User: The target is a bacterial DUF4296 domain-containing protein, and the binder is a nanobody.

Target: MWQRSALIALCAVLLAACSGSDDRFVETYTDILVVRMSQRDSTDGNRQVQDVLAKHGYSEEAFRREFIERARDPERLRTLLDTARARALRHVELKAKLQQSNRQR

Starting design: EVQLVESGGGLVQPGGSLRLSCAASGGTFSGYVMGWFRQAPGKEREFVAAIDNSGGNTAYADSVKGRFTISADNSKNTAYLQMNSLKPEDTAVYYCAKLSYGGGVDWGQGTLVTVSS

The predicted pose of the binder on its target:
Amino acid sequence: MWQRSALIALCAVLLAACSGSDDRFVETYTDILVVRMSQRDSTDGNRQVQDVLAKHGYSEEAFRREFIERARDPERLRTLLDTARARALRHVELKAKLQQSNRQR
Amino acid sequence: EVQLVESGGGLVQPGGSLRLSCAASGGTFSGYVMGWFRQAPGKEREFVAAIDNSGGNTAYADSVKGRFTISADNSKNTAYLQMNSLKPEDTAVYYCAKLSYGGGVDWGQGTLVTVSS
């Protein structure tokens, strides 16, 4: 019980360094990038992106407005996008390794 | 690699108008924002205006609302900043930026706007 309280306090310190709206934006953008890296058909890709937006509580228009508002501070936006890109690339690389492992069965 | 070329800067009298252009070449992505920023001597670079590639969303700094209008021609990958009712405090180097959903942030080299009598 006390150990879970210490973990909550540590998470609160980490969240103070990165706002909760930044986390939601980064997670949403990461999922969008994974879709775009994995899907060649633009129609299916666009539909999956809509599902990602809905999962995170965005309409398409709300997400576009948030992106353009964040563009007011391009250095911070670049940092968030770099974080999302790195997470998306890791996801795609892990998926490729699992697929290679399955083929060797 | 994306390259951005600004043009349209110059010397203008207070109350005058200029139109800045930013032509993007290289690298193409389906989603992006084109933005304008400015930096006056001795000051930090500040946001001026931005437009997304849908054309439906714009943002402006409070100091330029009603005087500046951002627009885009997606067929030419070009953003425009129409600057009307210019004031001496608008004097700055104006930078174009392309914020690509998949490619990060790219900057132009800047164009000087001087508003002086």

How does the starting design sit?

Advisor: It lies against a helical surface. In CDR1, Val33 rests on target Phe67 and Ile68, and in CDR2, Asp52 forms a salt bridge with target Arg64. CDR3 reaches target Tyr29, Leu77 and Arg85, while framework Phe37 and Trp107 meet target Pro74. Numbering is sequential along each chain. All structures and binding outcomes here come from computation, not experiment.

User: The first step is N57I, where binder Asn57 only grazes target Glu61, Arg64, Arg65 and Ile68. Does it reduce the binder's hold?

Advisor: No, the predicted hold becomes firmer, making this the current lead. Ile57 packs against target Arg64, Arg65 and Ile68. Arginine has a hydrocarbon stem beneath its charged tip, which probably helps this patch suit a nonpolar side chain.

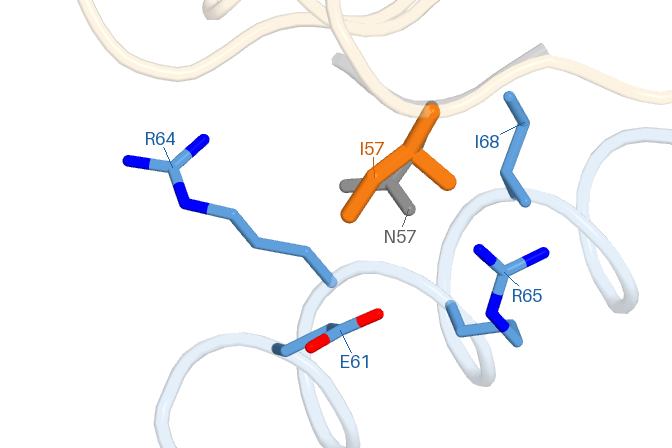
N57I is shown with the old side chain gray, the new one orange, and target Glu61, Arg64, Arg65 and Ile68 blue. Each close-up shows one of several predicted models, with close polar atoms joined by dashes; the description keeps to bonds found in a majority of the models.

User: D52I+I57A+A59R changes that isoleucine, the bridge to target Arg64, and binder Ala59, which rests on target Ile68. Is this variant tighter or looser than the current lead?

Advisor: Far looser in the prediction, so it is dropped. No reliable pose emerges to explain why, though removing a salt bridge and nonpolar packing together is a plausible cause.

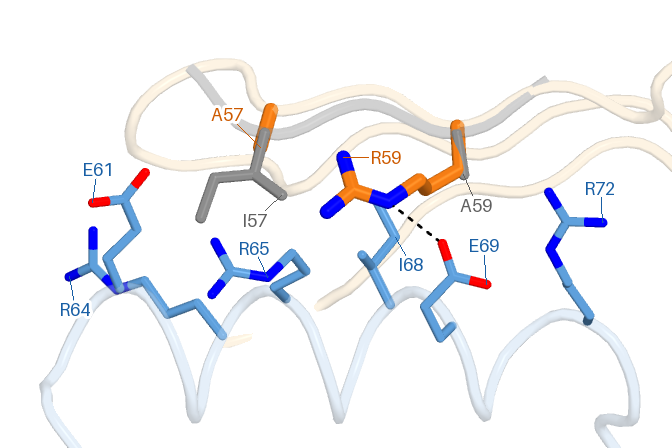
A59R and I57A are shown with target Arg64, Arg65, Ile68 and Arg72.

User: Binder Ala59 meets target Ile68, Ser100 makes only glancing contact, and Tyr101 touches target Phe67 and hydrogen-bonds to target Arg64 and, through backbone, Tyr29. With A59M+S100W+Y101F, is binding tightened or loosened?

Advisor: Greatly loosened, by the look of the prediction, and the current lead stays. The pose is again too uncertain to read. Added bulk or the missing tyrosine hydroxyl could be responsible.

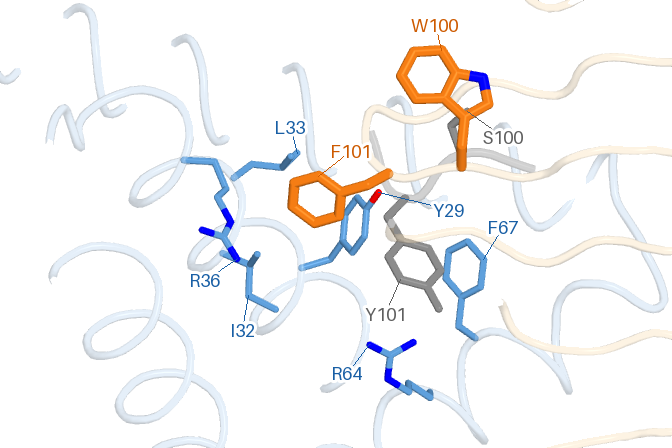
Y101F and S100W are shown with target Tyr29, Arg64 and Phe67.

User: Binder Gly31 has no stable contact, Leu99 sits on target Ala71, Pro74 and Leu77, and Gly103 brushes target Leu81. Does G31F+L99M+G103T weaken the hold?

Advisor: No, the modelled hold is firmer, and all three mutations carry forward. Phe31 nestles among target Ile32, Val49, Leu53, Glu60, Phe63 and Arg64. Met99 keeps target Ala71 and Leu77, while Thr103 has no steady partner. An aromatic ring filling a largely hydrophobic patch is the likeliest benefit, although this step does not isolate it.

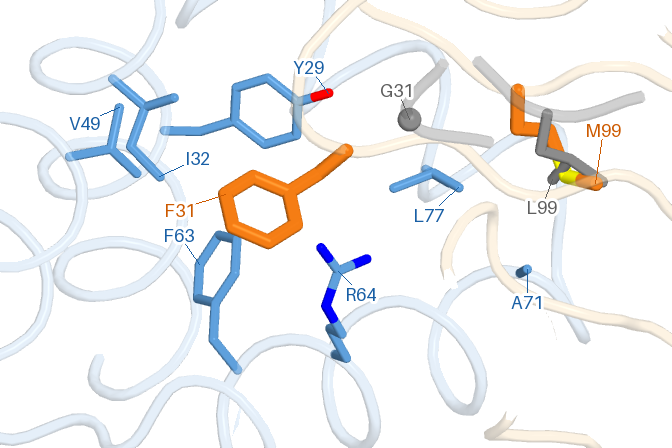
G31F and L99M are shown with target Ile32, Val49, Phe63, Ala71 and Leu77.

User: Binder Asn53 hydrogen-bonds to target Arg64, Gly102 skims target Arg85, and Thr103 is free. Against the current lead, is N53D+G102Q+T103N tighter or looser?

Advisor: Tighter, as computed, and it becomes the current lead. Asp53 forms a second salt bridge to target Arg64. Binder Gln102 and Tyr101 gain backbone hydrogen bonds to target Arg85, while Asn103 hardly engages. Both the charge pairing and the new bonds may contribute.

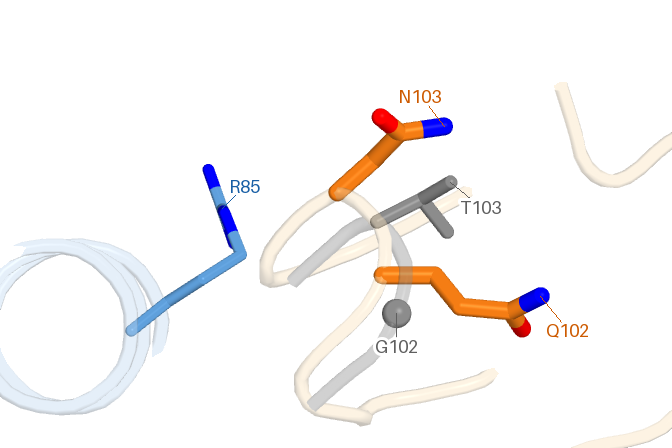
G102Q and T103N are shown with target Arg85.

User: Binder Ser54 lightly touches target Arg64, as Ser100 does target Tyr29 and Leu81, and Gly104 target Arg78, Leu81 and Asp82. Does S54T+S100I+G104Y tighten or loosen binding?

Advisor: It loosens predicted binding sharply and is not kept. Thr54 leans on target Arg64, and Tyr104 lies against target Arg78, Asp82 and Arg85, hydrogen-bonding to the aspartate. However, binder Phe31 loses a backbone hydrogen bond to target Tyr29, and Val105 leaves target Arg78. The extra bulk may displace more useful contacts.

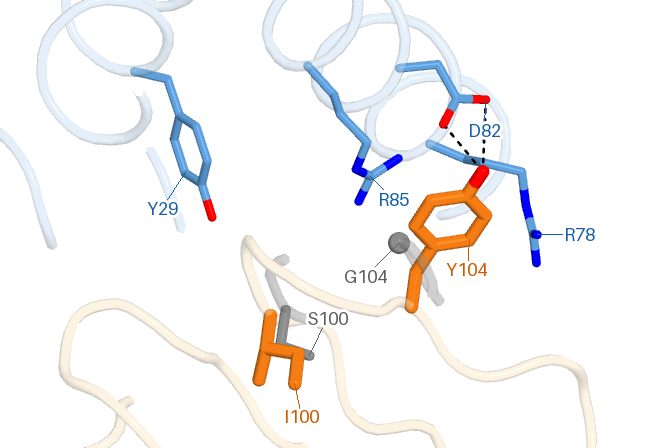
G104Y and S100I are shown with target Tyr29, Arg78, Asp82 and Arg85, the old binder overlaid on the new pose.

User: Binder Tyr32 scarcely reaches target Phe67. Does Y32L reduce the hold?

Advisor: Yes, the predicted hold is much reduced, so Tyr32 stays. Leu32 does pack against target Phe67, but binder Ser30 loses its hydrogen bond to target Arg36, and Phe31 loses target Tyr29 and Ile32. The tyrosine probably supports the shape of CDR1 despite touching little itself.

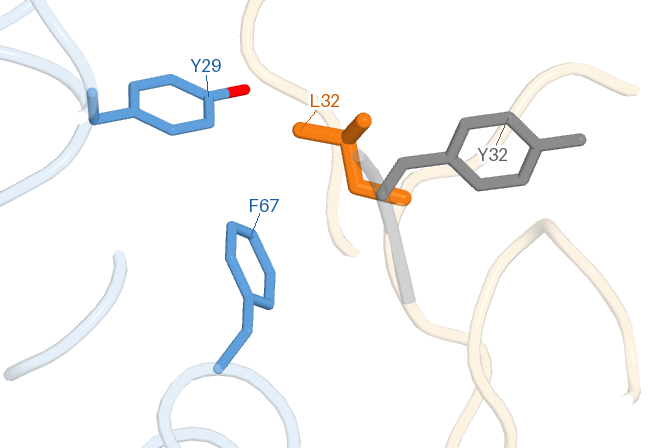
Y32L is shown with target Tyr29 and Phe67.

User: F31I+D53N+S54K replaces the binder's ring in the hydrophobic patch, one bridge to target Arg64, and the serine grazing that arginine. Is it tighter or looser than the current lead?

Advisor: Much looser in the model, and it is discarded. Ile31 touches target Phe63, Arg64 and Phe67 but misses Ile32 and Val49. Asn53 offers target Arg64 only a hydrogen bond, while Lys54 pairs with target Glu60. The losses at binder positions 31 and 53 seem to outweigh that pairing.

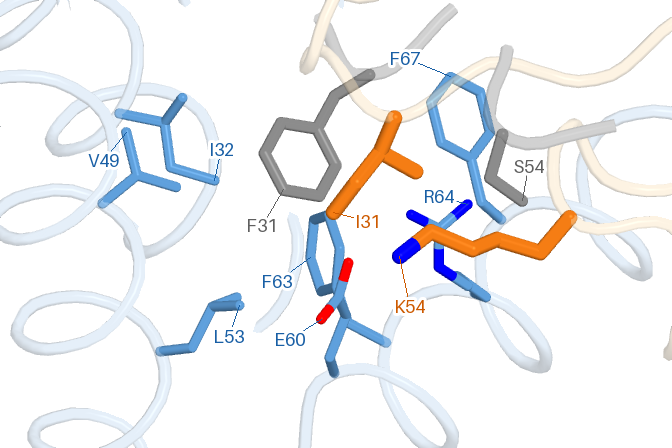
F31I and S54K are shown with target Ile32, Val49, Glu60, Phe63 and Arg64.

User: Binder Phe31 fills that patch, while Ser54 and Thr58 just brush target Arg64 and Ile68, respectively. With F31V+S54Q+T58L, is binding tightened or loosened?

Advisor: Loosened considerably, going by the prediction, so nothing carries forward. Val31 reaches only target Arg64, and Gln54 adds little. Leu58 finds target Ala71 and Arg72, but the pose shifts and binder Phe29 and Ser30 release target Arg36. Valine may be too small to anchor CDR1.

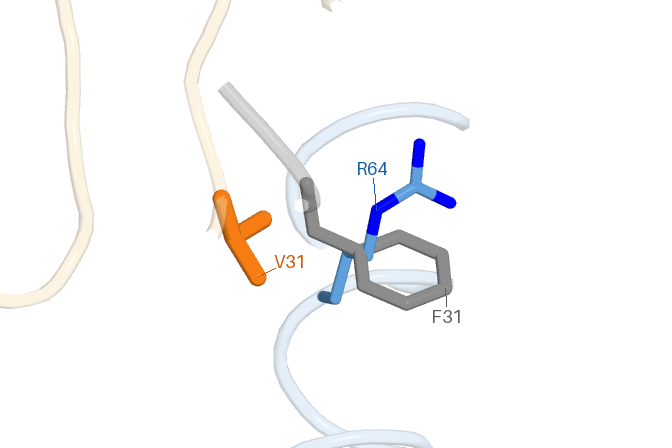
F31V is shown with target Arg64, the old binder overlaid on the new pose.

User: Binder Asp52 and Asp53 both bridge to target Arg64, and Tyr32 skims target Phe67. Does Y32I+D52G+D53F lessen the hold?

Advisor: Yes, the computed hold falls steeply, and the current lead stands. Both bridges vanish, none of the new residues makes substantial contact, and binder Phe31 loses target Tyr29 and Ile32. Lost charge pairing and a disturbed CDR1 are both plausible causes.

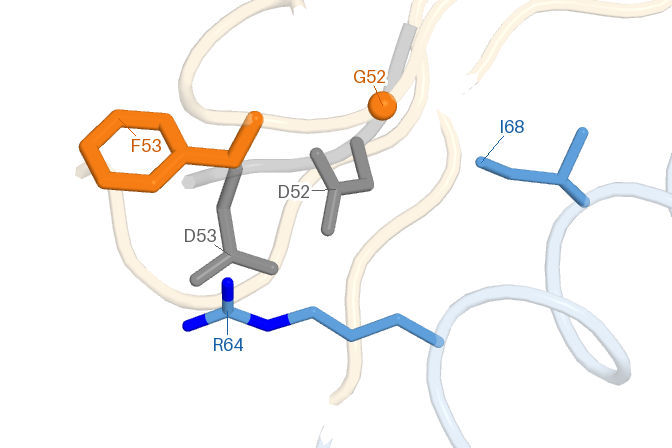
D52G and D53F are shown with target Arg64 and Ile68.

User: Binder Ser30 hydrogen-bonds to target Arg36. Relative to the current lead, is S30I tighter or looser?

Advisor: Looser, as predicted, so serine remains. Ile30 gives up the bond and only grazes target Val49, apparently a poor exchange for a small polar group that suits arginine.

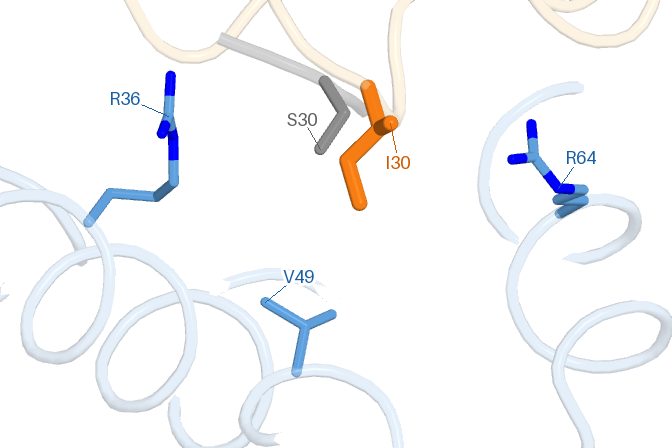
S30I is shown with target Arg36, Val49 and Arg64.

User: Binder Val105 rests on target Pro74 and Arg78. With V105F, is binding tightened or loosened?

Advisor: Greatly loosened, judging by the model, and valine stays. Phe105 keeps both partners and adds a backbone hydrogen bond to target Arg78. Binder Val33 loses target Ala71, but other contacts appear, so the contacts do not explain this result.

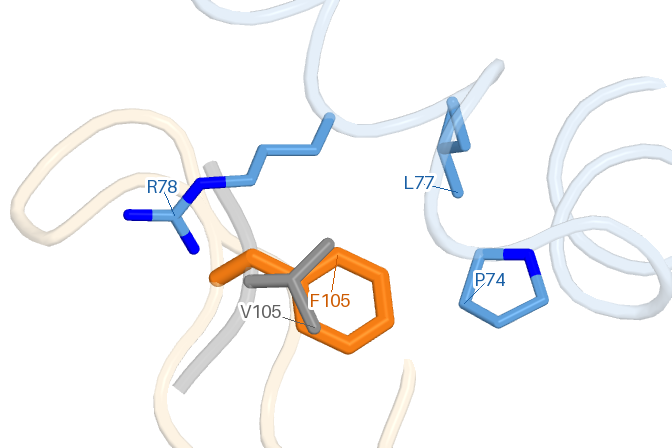
V105F is shown with target Pro74, Leu77 and Arg78.

User: Binder Asp52 pairs with target Arg64. Does D52L alone reduce the hold?

Advisor: Yes, the expected hold is far weaker, and the mutation is rejected. The binder adopts a different pose, with Leu52 against target Phe63 and Phe67 and backbone-bonded to target Tyr29. Every variant lacking Asp52 fares badly, suggesting that its salt bridge helps orient the binder.

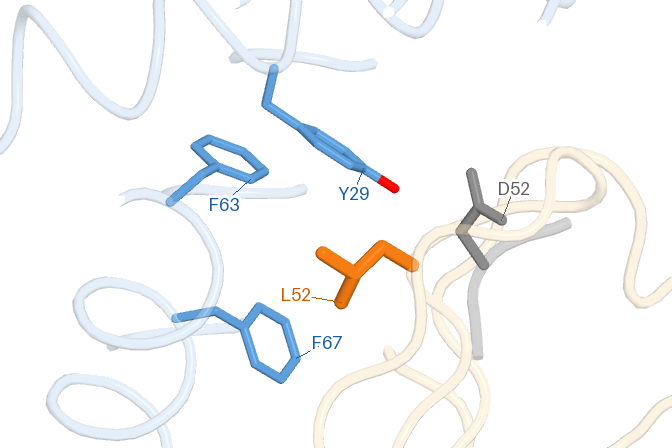
D52L is shown with target Tyr29, Phe63 and Phe67, the old binder overlaid on the new pose.

User: Binder Ser54 has just a marginal contact with target Arg64. Is S54K by itself tighter or looser than the current lead?

Advisor: Tighter in the prediction, and it is carried forward. Lys54 forms a salt bridge with target Glu60 and lies along target Arg64. The binder's neighbouring aspartates may offset the repulsion between those positive charges. This also points to the other two mutations as the trouble in F31I+D53N+S54K.

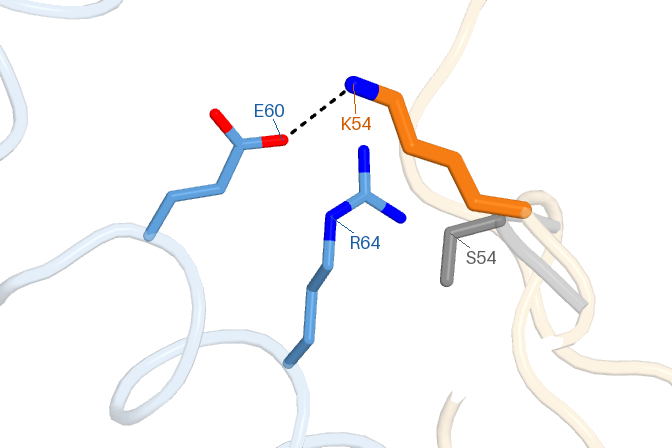
S54K is shown with target Glu60 and Arg64.

User: Binder Val33 sits on target Phe67 and Ile68, Thr58 skims target Ile68, and Gly104 brushes target Leu81, Asp82 and Arg85. Does V33I+T58A+G104D tighten or loosen binding?

Advisor: Modelled binding loosens greatly, so all three are dropped. Ile33 and Ala58 keep similar contacts, while binder Asp52 loses target Ile68. Asp104 bridges to target Arg85 but sits near the negative target Asp82. Repulsion may matter, or the loss of glycine's flexibility, which would also fit the earlier Tyr104 variant.

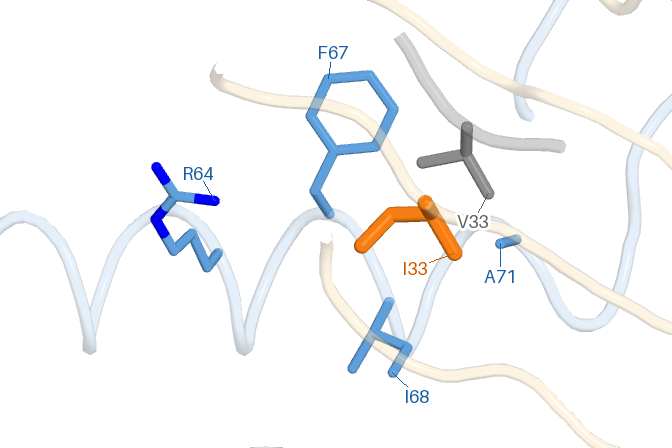
V33I is shown with target Arg64, Phe67, Ile68 and Ala71.

User: S30Y replaces the binder serine bonded to target Arg36. Does it weaken the hold?

Advisor: Yes, the predicted hold is reduced, and Ser30 is retained. Tyr30 lies against target Arg36 without the hydrogen bond. As with isoleucine, a larger side chain seems not to compensate for losing it.

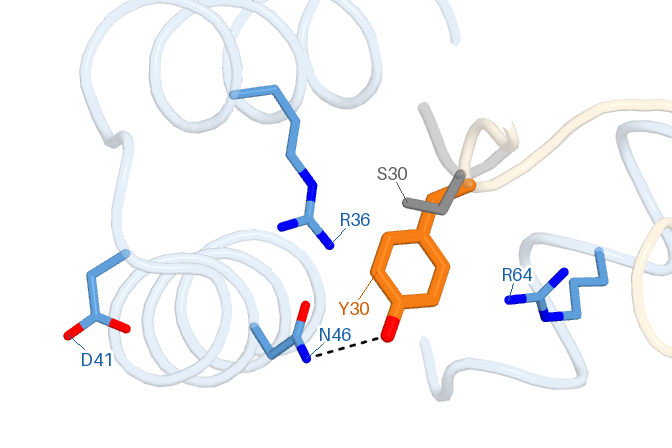
S30Y is shown with target Arg36, Asp41, Asn46 and Arg64.

User: S30L+F31L+V33A alters that serine, the binder's ring in the hydrophobic patch, and its valine on target Phe67 and Ile68. Is it tighter or looser than the current lead?

Advisor: Far looser, as computed, and it is set aside. Leu30 touches target Arg36 and Val49 without a hydrogen bond, Leu31 misses target Val49 and Glu60, and Ala33 loses target Ile68. Hydrophobicity alone appears insufficient when the shapes fit less well.

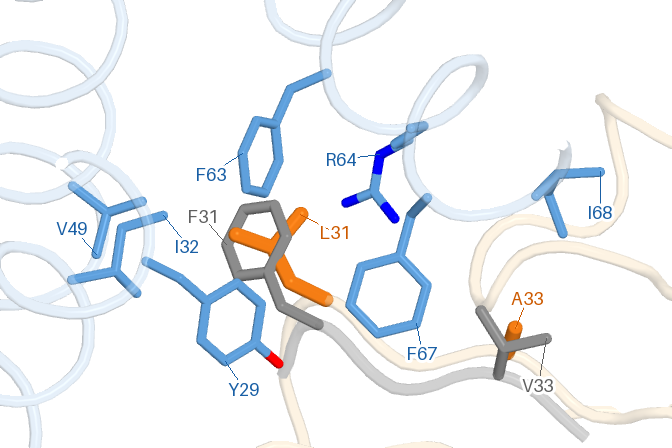
F31L and V33A are shown with target Ile32, Val49, Phe63, Phe67 and Ile68.

User: Binder Phe29 lies on target Arg36 and Arg40, Tyr32 grazes target Phe67, and Lys54 bridges to target Glu60. With F29W+Y32L+K54I, is binding tightened or loosened?

Advisor: Loosened a great deal, by the look of the model, so the current lead holds. Trp29 and Ile54 have no lasting contacts. Leu32 meets target Tyr29 and Phe67, but binder Phe31 loses target Tyr29, Ile32 and Val49. That echoes Y32L alone, and the missing salt bridge probably adds to the cost.

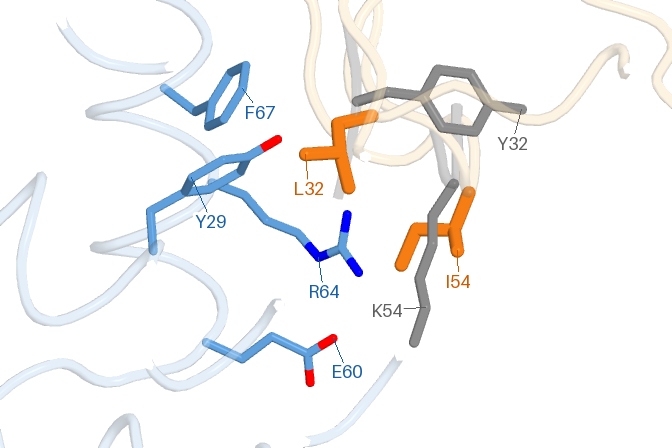
K54I and Y32L are shown with target Tyr29, Glu60, Arg64 and Phe67.

User: Which design is best overall?

Advisor: It combines G31F+N53D+S54K+N57I+L99M+G102Q+T103N. Its predicted binding is far better than the starting design's, and its interface is modelled with confidence.

Final design: EVQLVESGGGLVQPGGSLRLSCAASGGTFSFYVMGWFRQAPGKEREFVAAIDDKGGITAYADSVKGRFTISADNSKNTAYLQMNSLKPEDTAVYYCAKMSYQNGVDWGQGTLVTVSS

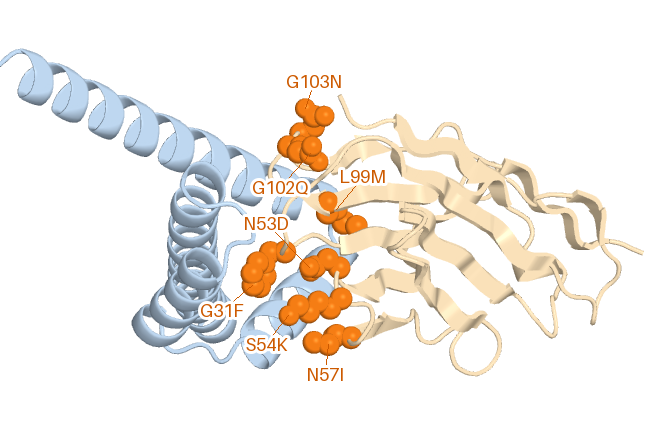
The final complex is shown with the target pale blue, the binder pale orange, and side chains that differ from the start as orange spheres.

User: What does this target want from a binder?

Advisor: In CDR1, the predictions favor an aromatic Phe31 against target Ile32, Val49 and Phe63, a small polar Ser30 bonded to target Arg36, and Tyr32 as a likely loop support. In CDR2, they favor acidic Asp52 and Asp53 around target Arg64, positive Lys54 facing target Glu60, and nonpolar Ile57 on target Ile68 and the nearby arginines. CDR3 supplies backbone hydrogen bonds from Tyr101 to target Tyr29 and Arg85, while the aliphatic Met99 and Val105 join framework aromatics around target Pro74 and Leu77.

They disfavor removing the binder's charge at 52, putting leucine at 32, and enlarging 30 or 105. Aliphatic residues at 31 and replacements for Gly104 also look unfavorable, though that evidence comes only from combined mutations. Overall, the predictions favor adding matching chemistry at underused positions while preserving the existing anchors.